# Shaping a nanobody against ApaG

The nanobody in this study covered a patch of β-strands and adjoining loops on ApaG, a protein from Gammaproteobacteria. The patch mixed nonpolar and aromatic side chains with polar and charged ones, along with glycines that left the backbone accessible. All structures and binding changes described here came from computer evaluation of predicted interfaces, and none was measured.

Target sequence: MNQVNKVDITVETQYLKNQIPGKDKYAFAYKISIHNNGQQSVQLLNRYWLITDGNGEKTEVQGAGVIGEQPHIQIGDSFQYTSGAVLDTPVGTMQGYYEMQREDGERFQAEINVFSLAVPNAVN

Starting nanobody: QLQLVESGGGLVQAGGSLRLSCTASGSTLAMGWFRQGPGKEREFVAYIFGFQGYTYYADSVKGRFTISRDNAKNTLYLQMNSLKSEDTAVYYCAAFDGPLDDVSVWGKGTRVTVSS

Predicted starting complex, target first:
């Protein structure tokens, strides 16, 4: 395993009740923390998202940076941001990757494991 | 269609303060400020998300600028303190599209000029 590319990504999600008009829309926050445990500083260049809603409908998203930034993340440091998604269903998933560039110019993908977006259910 | 209208720009002396406002025509999850200085590309300034007001600042303004919002009025603010000549720019209000982490709506901008 190449330890130079050790980037750890964690995600926290939250349903945002009543923050969007309309009964057929569901808003979620996702807070992402990107930890550089590798051996070089890295820059986040691009993102890719695969978003799957509760009907199985998929949306692919590609773009430069996150929240208008291409952050540089030093060895041992983290970059954190919160953004959100609006789904047409009360449940869905997101997954993807960030394309990173090491200070030596090599690019690699930092994988974002699939995570759920869900309205909390009451079983009682 | 969501619309953003900035106000509060003007001429201010170095070391001074200025407060920018941006009124949105509707509710949005995330908003921010960007700026474009003379001969420069537009750059990120500050970002605020959700009811709880999660904030993030560019390093160049951290500690001097404060982003805030009044959710009842759909209004975004940028309090700018200890202004420097390099803060001279057109300041743009922005609203974000969540899954894209990209700006979906731009304001027309308000000019801030910091003089010595």
């Amino acid at each position: 395993m190449n330890q130079v590319n050790k980037v750890d990504i964690t995600v926290e999600t939250q349903y945002l009740k009543n923050q969007i008009p309309g009964k057929d829309k569901y808003a979620f926050a996702y807070k992402i923390s990107i930890h550089n445990n590798g051996q070089q500083s890295v820059q986040l260049l691009n993102r890719y998202w695969l978003i799957t809603d509760g009907n199985g409908e998929k949306t692919e998203v590609q773009g430069a940076g996150v929240i208008g930034e291409q952050p540089h993340i030093q060895i041992g440091d983290s970059f954190q941001y919160t953004s959100g998604a609006v789904l047409d269903t009360p449940v869905g998933t997101m997954q993807g990757y960030y394309e990173m560039q090491r200070e030596d110019g090599e690019r690699f993908q930092a994988e974002i494991n699939v995570f759920s977006l869900a309205v909390p259910n009451a079983v009682n | 269609q969501l619309q953003l209208v900035e106000s509060g720009g003007g001429l201010v002396q170095a070391g001074g303060s200025l407060r920018l406002s941006c009124t949105a025509s509707g509710s949005t999850l995330a908003m921010g400020w960007f700026r474009q200085g003379p001969g420069k590309e537009r750059e990120f300034v500050a970002y605020i998300f959700g009811f709880q007001g999660y904030t993030y600042y560019a390093d160049s303004v951290k500690g001097r600028f404060t982003i805030s919002r009044d959710n009842a009025k759909n209004t975004l603010y940028l309090q700018m303190n200890s202004l420097k000549s390099e803060d001279t720019a057109v300041y743009y209000c922005a609203a974000f599209d969540g899954p894209l982490d990209d700006v979906s709506v731009w304001g027309k901008g308000t000019r801030v000029t910091v003089s010595s």

Residues are numbered sequentially along each chain, not by an antibody scheme. Every mutation was made in the binder and compared with the current lead, which at first was the starting nanobody.

## Round 1: Gly98 to His and Pro99 to Val

Gly98 grazed target Gly84, while Pro99 rested against target Ile51. Replacing both left predicted binding about level, and the lead was retained. His98 brushed target Gly84 to Val86, and Val99 made only light contacts around target Ile51. Wider but looser contact may have offered no net benefit.

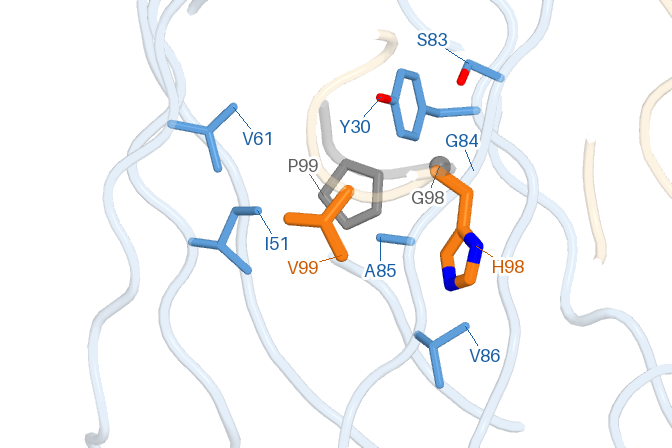
Gly98 to His and Pro99 to Val, with old side chains in gray, new ones in orange and target residues, including Ile51 and Gly84, in blue. Each close-up shows one of several predicted models, with close polar atoms joined by dashes; the discussion ignores those that don't recur across predictions.

## Round 2: Tyr47 to Lys and Gln52 to Thr

Tyr47 lay against target Ile67 and hydrogen-bonded to the backbone of target Thr82, whereas Gln52 just reached target Gln14. The prediction was essentially unchanged, so neither mutation was kept. Lys47 bonded to target Ser83 and the Thr52 backbone to target Gln19, perhaps offsetting the loss of the tyrosine's contacts.

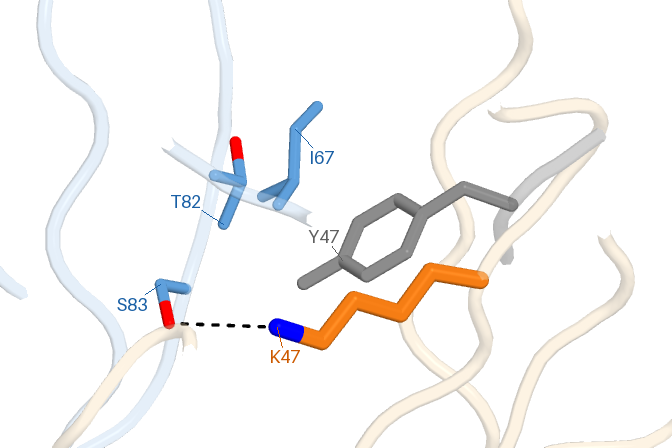
Tyr47 to Lys beside target Ile67, Thr82 and Ser83.

## Round 3: Tyr54 to His and Pro99 to Ser

Tyr54 sat on target Thr82, and Pro99 on target Ile51. This pair gave a predicted loss. No reliable pose emerged, leaving the new contacts unknown. A polar serine may suit the isoleucine poorly, but either mutation could have been responsible.

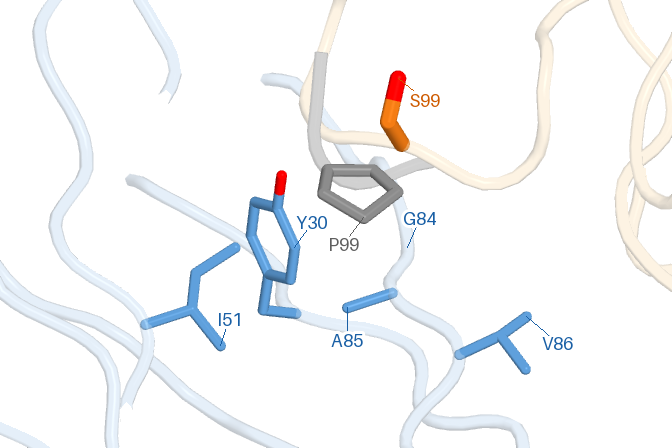
Pro99 to Ser near target Tyr30, Ile51 and Ala85.

## Round 4: Leu29 to Trp and Phe49 to Leu

Leu29 touched target Leu16, Gln19 and Ile20, and Phe49 spanned target Leu16, Ala29 and Thr82 to Gly84. A predicted loss followed, and the variant could not be placed with confidence. Both positions stayed hydrophobic, which suggested that size and shape mattered at one or both.

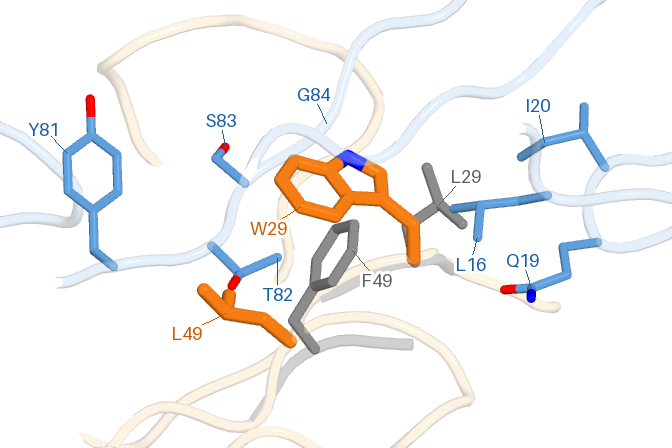
Leu29 to Trp and Phe49 to Leu, overlaid on the earlier pose, near target Leu16, Ile20 and Thr82.

## Round 5: Gly50 to Leu and Phe51 to Val

Both residues met target Gln19, Gly50 faintly and Phe51 closely. The outcome was a predicted loss, with no dependable structure to explain it. Leucine might have crowded the loop, or valine might have been too short to replace the ring.

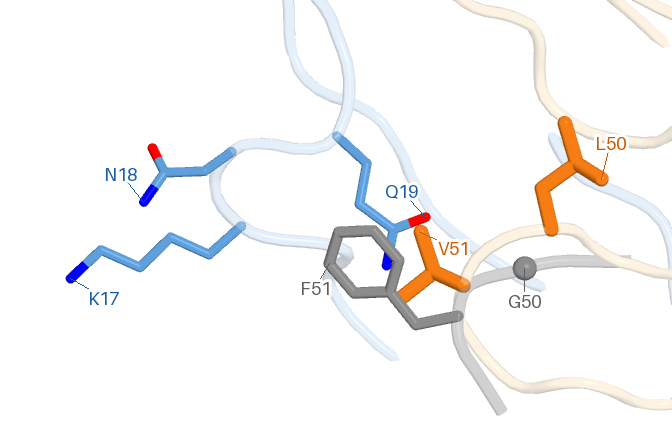
Gly50 to Leu and Phe51 to Val, overlaid on the earlier pose, beside target Lys17, Asn18 and Gln19.

## Round 6: Phe96 to Tyr

Phe96 leaned on target Ile67. Adding a hydroxyl to its ring produced a predicted loss. The pose was uncertain, although one plausible cost was drawing a polar group out of water to sit beside a nonpolar side chain.

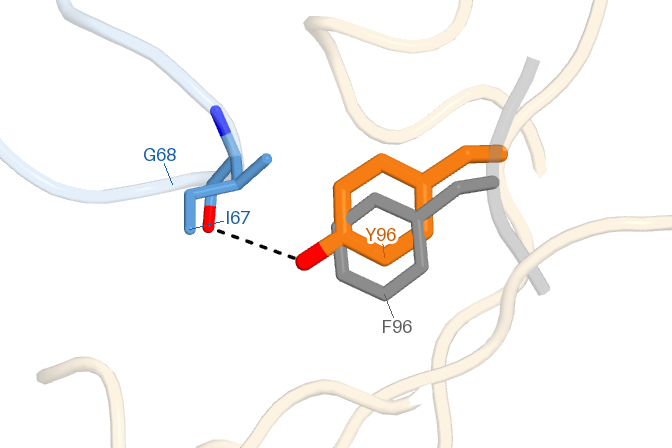
Phe96 to Tyr next to target Ile67 and Gly68.

## Round 7: Leu29 to Asp and Asp102 to Ser

Leu29 lay among target Leu16, Gln19 and Ile20, while Asp102 formed a salt bridge with target Arg47. The variant showed a predicted loss and lacked a trustworthy pose. Putting a charge in a largely greasy patch and removing a charge partner from the arginine could each have contributed.

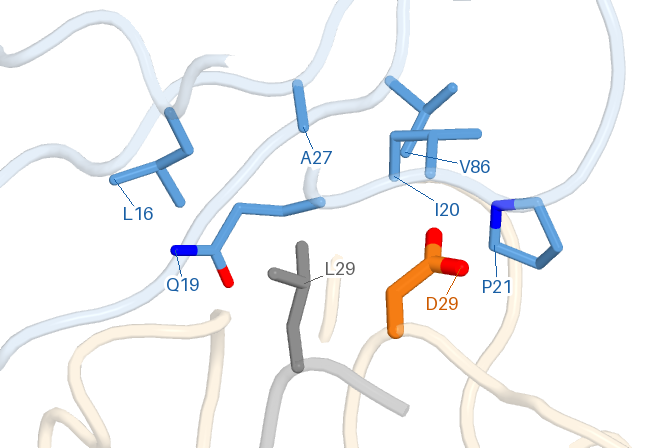
Leu29 to Asp among target Leu16, Gln19 and Ile20.

## Round 8: Asp101 to Gln

Asp101 made a salt bridge with target Arg47, hydrogen-bonded to target Tyr30 and Ser83, touched target Val66 and paired backbones with target Ile67. The result was probably a predicted loss. The glutamine's contacts could not be established, but a neutral amide cannot form a salt bridge, so charge may have mattered.

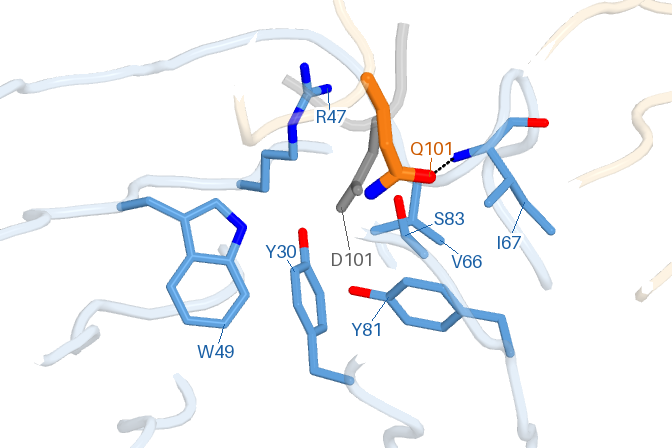
Asp101 to Gln amid target Tyr30, Arg47, Val66 and Ser83.

## Round 9: Tyr47 to Gln

Tyr47 linked target Ile67 with the backbone of target Thr82. Glutamine brought a predicted loss and no well-defined complex. Since lysine had been tolerated alongside Thr52 in round 2, the ring did not appear indispensable. Glutamine may simply have found no compensating contact.

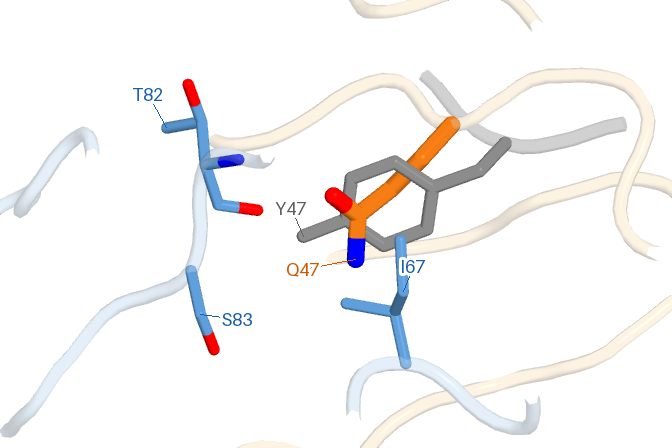
Tyr47 to Gln near target Ile67, Thr82 and Ser83.

## Round 10: Gly98 to Pro and Leu100 to Ser

Gly98 only skimmed target Gly84, and Leu100 had no consistent partner on the target. Together the mutations gave a large predicted gain, and this variant became the current lead.

Pro98 now pressed on target Gly84, while Ser100 lightly touched target Arg47 and Val61. Binder Gln52 and Tyr54 gained hydrogen bonds to target Gln19 and Gln14, respectively, and binder Asp101 traded its backbone bond with target Ile67 for packing. Proline may have stiffened the loop and filled the space over the target glycine, and serine may have removed an unused hydrophobic surface. The round did not separate these effects.

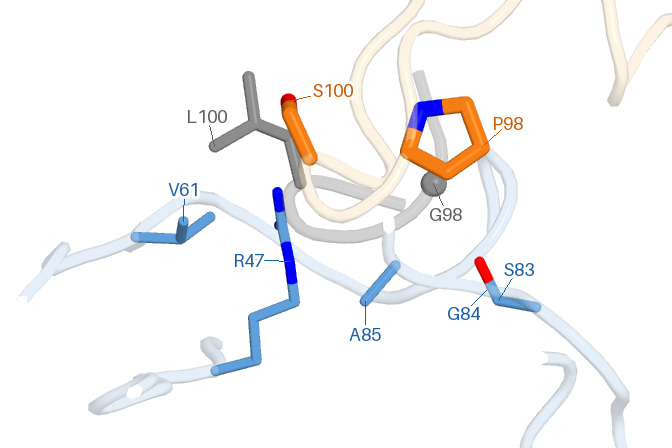
Gly98 to Pro and Leu100 to Ser with target Arg47, Val61 and Gly84.

## Round 11: Phe49 to Ile and Phe51 to Met

Phe49 covered target Leu16, Ala29 and Thr82 to Gly84, and Phe51 held target Gln19 through packing and a backbone hydrogen bond. Against the new lead, this was a predicted loss. Met51 preserved its predecessor's contacts, but Ile49 merely grazed the patch, and binder Tyr47 and Gln52 lost hydrogen bonds. That pattern pointed toward position 49 without isolating it.

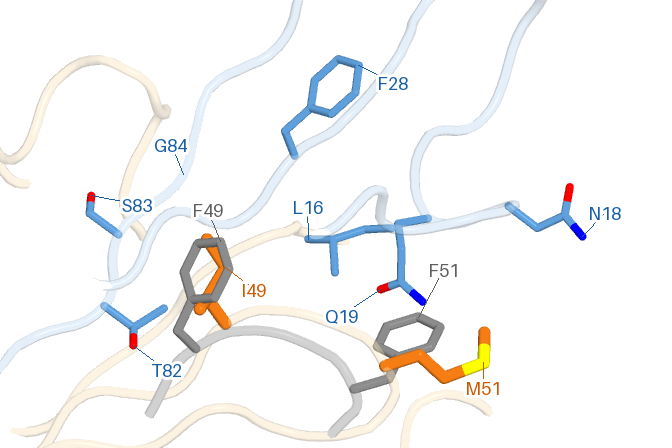
Phe49 to Ile and Phe51 to Met facing target Leu16, Gln19 and Thr82 to Gly84.

## Round 12: Asp101 to Glu and Asp102 to Glu

Both aspartates formed salt bridges with target Arg47, and Asp101 also contacted target Val66, Ile67 and Ser83. Lengthening each by a methylene group yielded a predicted gain, and both mutations were carried forward.

Glu101 kept the salt bridge, hydrogen-bonded to target Tyr30, Trp49 and Tyr81, and paired its backbone with target Ile67 and Gly68. Glu102 left the arginine to lie on target Gly63 and bond to the backbone of target Ala64. The added reach likely brought more hydrogen-bond donors within range of the acids.

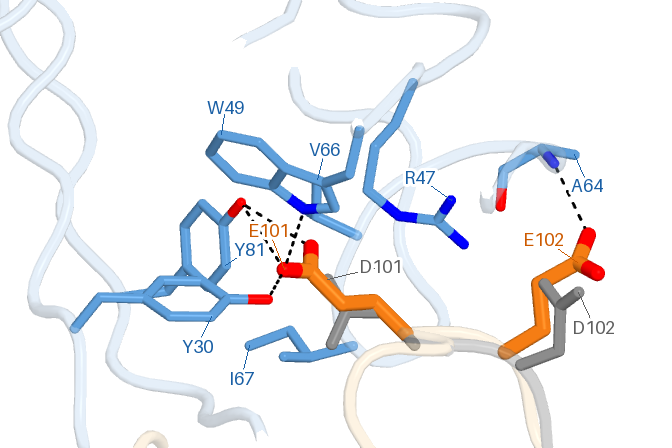
Asp101 to Glu and Asp102 to Glu with target Tyr30, Arg47, Trp49, Ala64 and Tyr81.

## Round 13: Pro98 to Leu

Pro98 rested on target Gly84. Exchanging it for leucine led to a predicted loss. Leu98 still covered that glycine, but contacts shifted elsewhere: binder Phe34 parted from target Gly68, and binder Phe96 from target Ile67. Proline's value therefore seemed to include the backbone shape imposed by its ring.

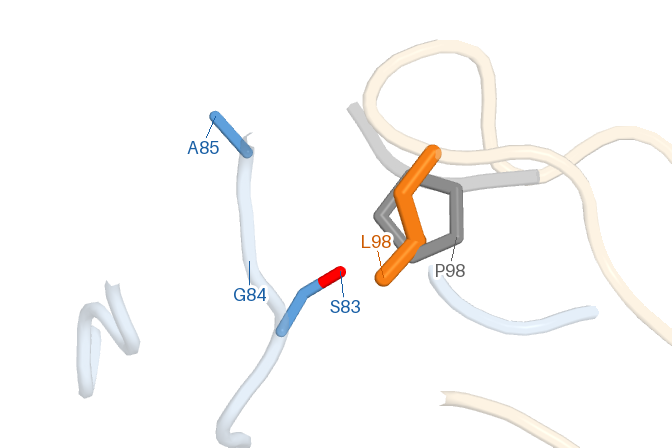
Pro98 to Leu over target Ser83, Gly84 and Ala85.

## Round 14: Glu101 to Asp

Glu101 engaged target Arg47 and the polar ring groups of target Tyr30, Trp49 and Tyr81. Shortening it caused a predicted loss. Asp101 retained the salt bridge and bonded to target Ser83, but no longer to the aromatic residues. Because only this position changed and its charge stayed the same, length was the likely cause.

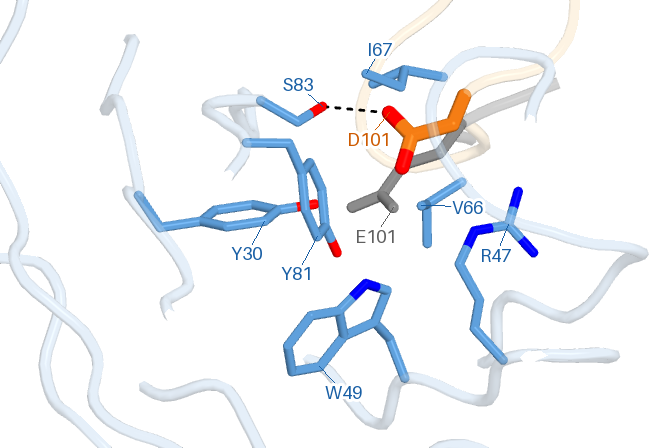
Glu101 to Asp among target Tyr30, Arg47, Trp49 and Tyr81.

## Round 15: Phe49 to Met

Phe49 stretched from target Leu16 and Ala29 across target Thr82 to Gly84. Methionine registered a predicted loss. It kept most of those partners but not Thr82, and binder Leu29 slipped off target Ile20. A flexible chain probably covered this surface less well than a flat, nonpolar ring.

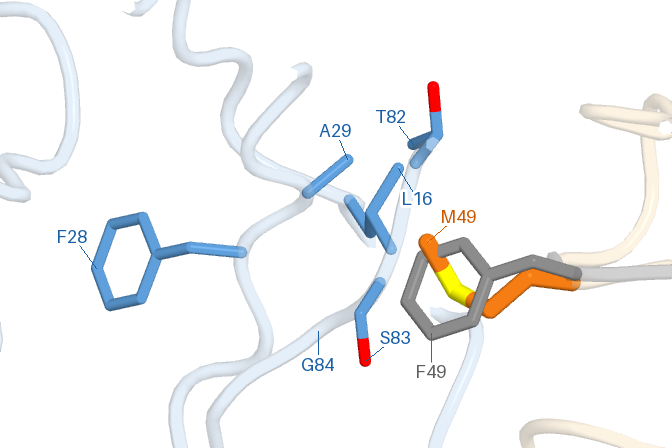
Phe49 to Met against target Leu16, Ala29 and Thr82 to Gly84.

## Round 16: Phe96 to Tyr and Glu102 to Asp

Phe96 contacted target Ile67, and Glu102 reached target Gly63 and Ala64. The combination came out as a predicted loss. Tyr96 stayed on the isoleucine and bonded to its backbone, while Asp102 returned to a salt bridge with target Arg47. These reasonable-looking contacts did not explain the result, although tyrosine alone had also fared poorly in round 6.

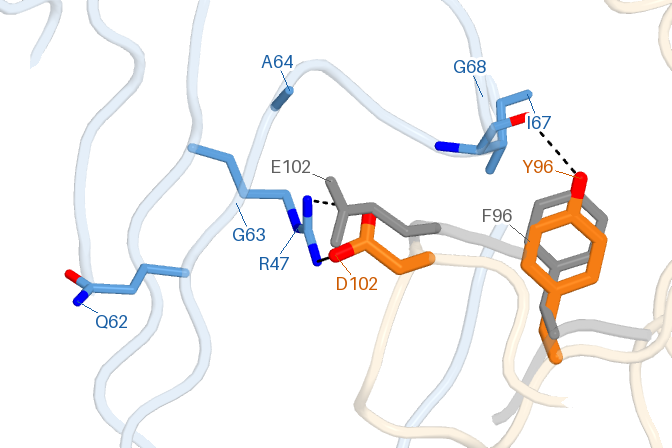
Phe96 to Tyr and Glu102 to Asp near target Arg47, Gly63, Ala64 and Ile67.

## Round 17: Phe49 to His

The Phe49 ring lay between target Leu16, Ala29 and the strand carrying target Gly84. With histidine there was a large predicted loss, and the binder could not be positioned reliably. Histidine is aromatic but smaller and more polar, so a flat ring alone was apparently insufficient.

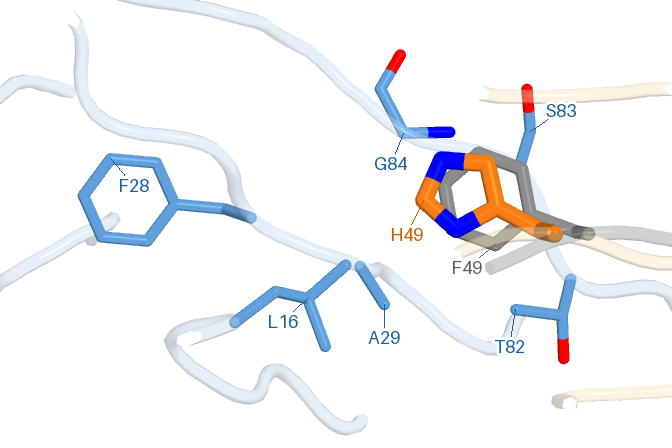
Phe49 to His beside target Leu16, Ala29 and Gly84.

## Round 18: Tyr54 to Asp

Tyr54 hydrogen-bonded to target Gln14 and sat against target Thr82. Aspartate delivered a predicted gain, making this variant the current lead. Asp54 gave up the glutamine but both touched and hydrogen-bonded to the threonine. A short carboxylate, a good acceptor for a hydroxyl group, may have matched this polar spot better than a bulky ring.

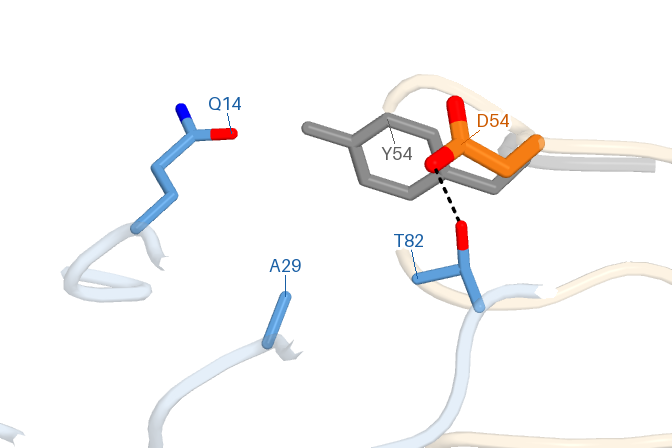
Tyr54 to Asp with target Gln14, Ala29 and Thr82.

## Round 19: Ser27 to Ala and Pro99 to Ala

Ser27 made glancing contact with target Gln19 and Pro21, while Pro99 by now nestled against target Ile51, Val61 and Ala85. A large predicted loss resulted. Neither alanine held a lasting contact, binder Pro98 left target Gly84, and binder Glu101 and Glu102 lost bonds to the backbone of target Gly68 and Ala64, respectively. Disruption along this loop suggested that removing the proline mattered more, though that was not tested alone.

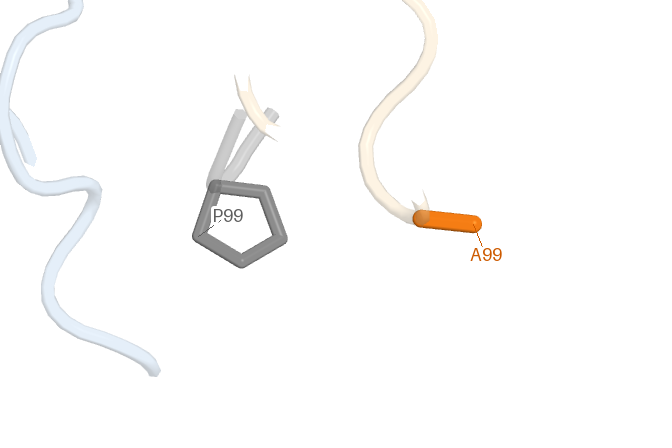
Pro99 to Ala, with the old binder overlaid on the new pose and no target residue near enough to draw.

## The final design

The best design was the lead from round 18, a large predicted gain over the start with a confidently modelled interface. It carried Tyr54 to Asp, Gly98 to Pro, Leu100 to Ser, Asp101 to Glu and Asp102 to Glu.

Final sequence: QLQLVESGGGLVQAGGSLRLSCTASGSTLAMGWFRQGPGKEREFVAYIFGFQGDTYYADSVKGRFTISRDNAKNTLYLQMNSLKSEDTAVYYCAAFDPPSEEVSVWGKGTRVTVSS

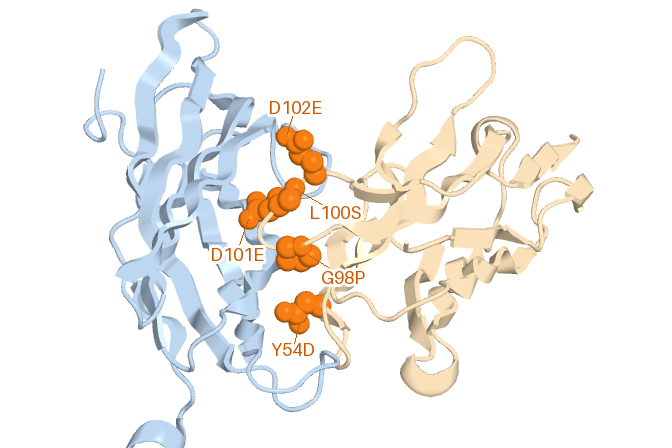
The final complex, with the target in pale blue, the binder in pale orange and side chains that differ from the start as orange spheres.

## What ApaG wants from a binder

The predictions favored a binder loop with Pro98 over target Gly84, Pro99 against target Ile51, Val61 and Ala85, and an acid at 101 long enough to join target Arg47 with Tyr30, Trp49 and Tyr81. Single mutations supported Pro98 and Glu101 directly. Binder Ser100 and Glu102 accompanied predicted gains but were never isolated.

Elsewhere on the binder, they favored nonpolar phenylalanine rings at 49, over target Leu16, Ala29 and Thr82 to Gly84, and at 96, against target Ile67. Position 54 did best with aspartate bonding to target Thr82. Binder Tyr47 was worth retaining beside target Ile67, as were binder Leu29 and Phe51 around target Gln19, although the evidence for those last two came only from paired mutations.

The predictions argued against polar or flexible replacements at binder position 49, glutamine at 47, a hydroxyl on the ring at 96, small residues at 99 (tested only in pairs), and a shorter or, probably, a neutral side chain at 101. They favored a matching shape and reach, and a new hydrogen bond or salt bridge was not always enough.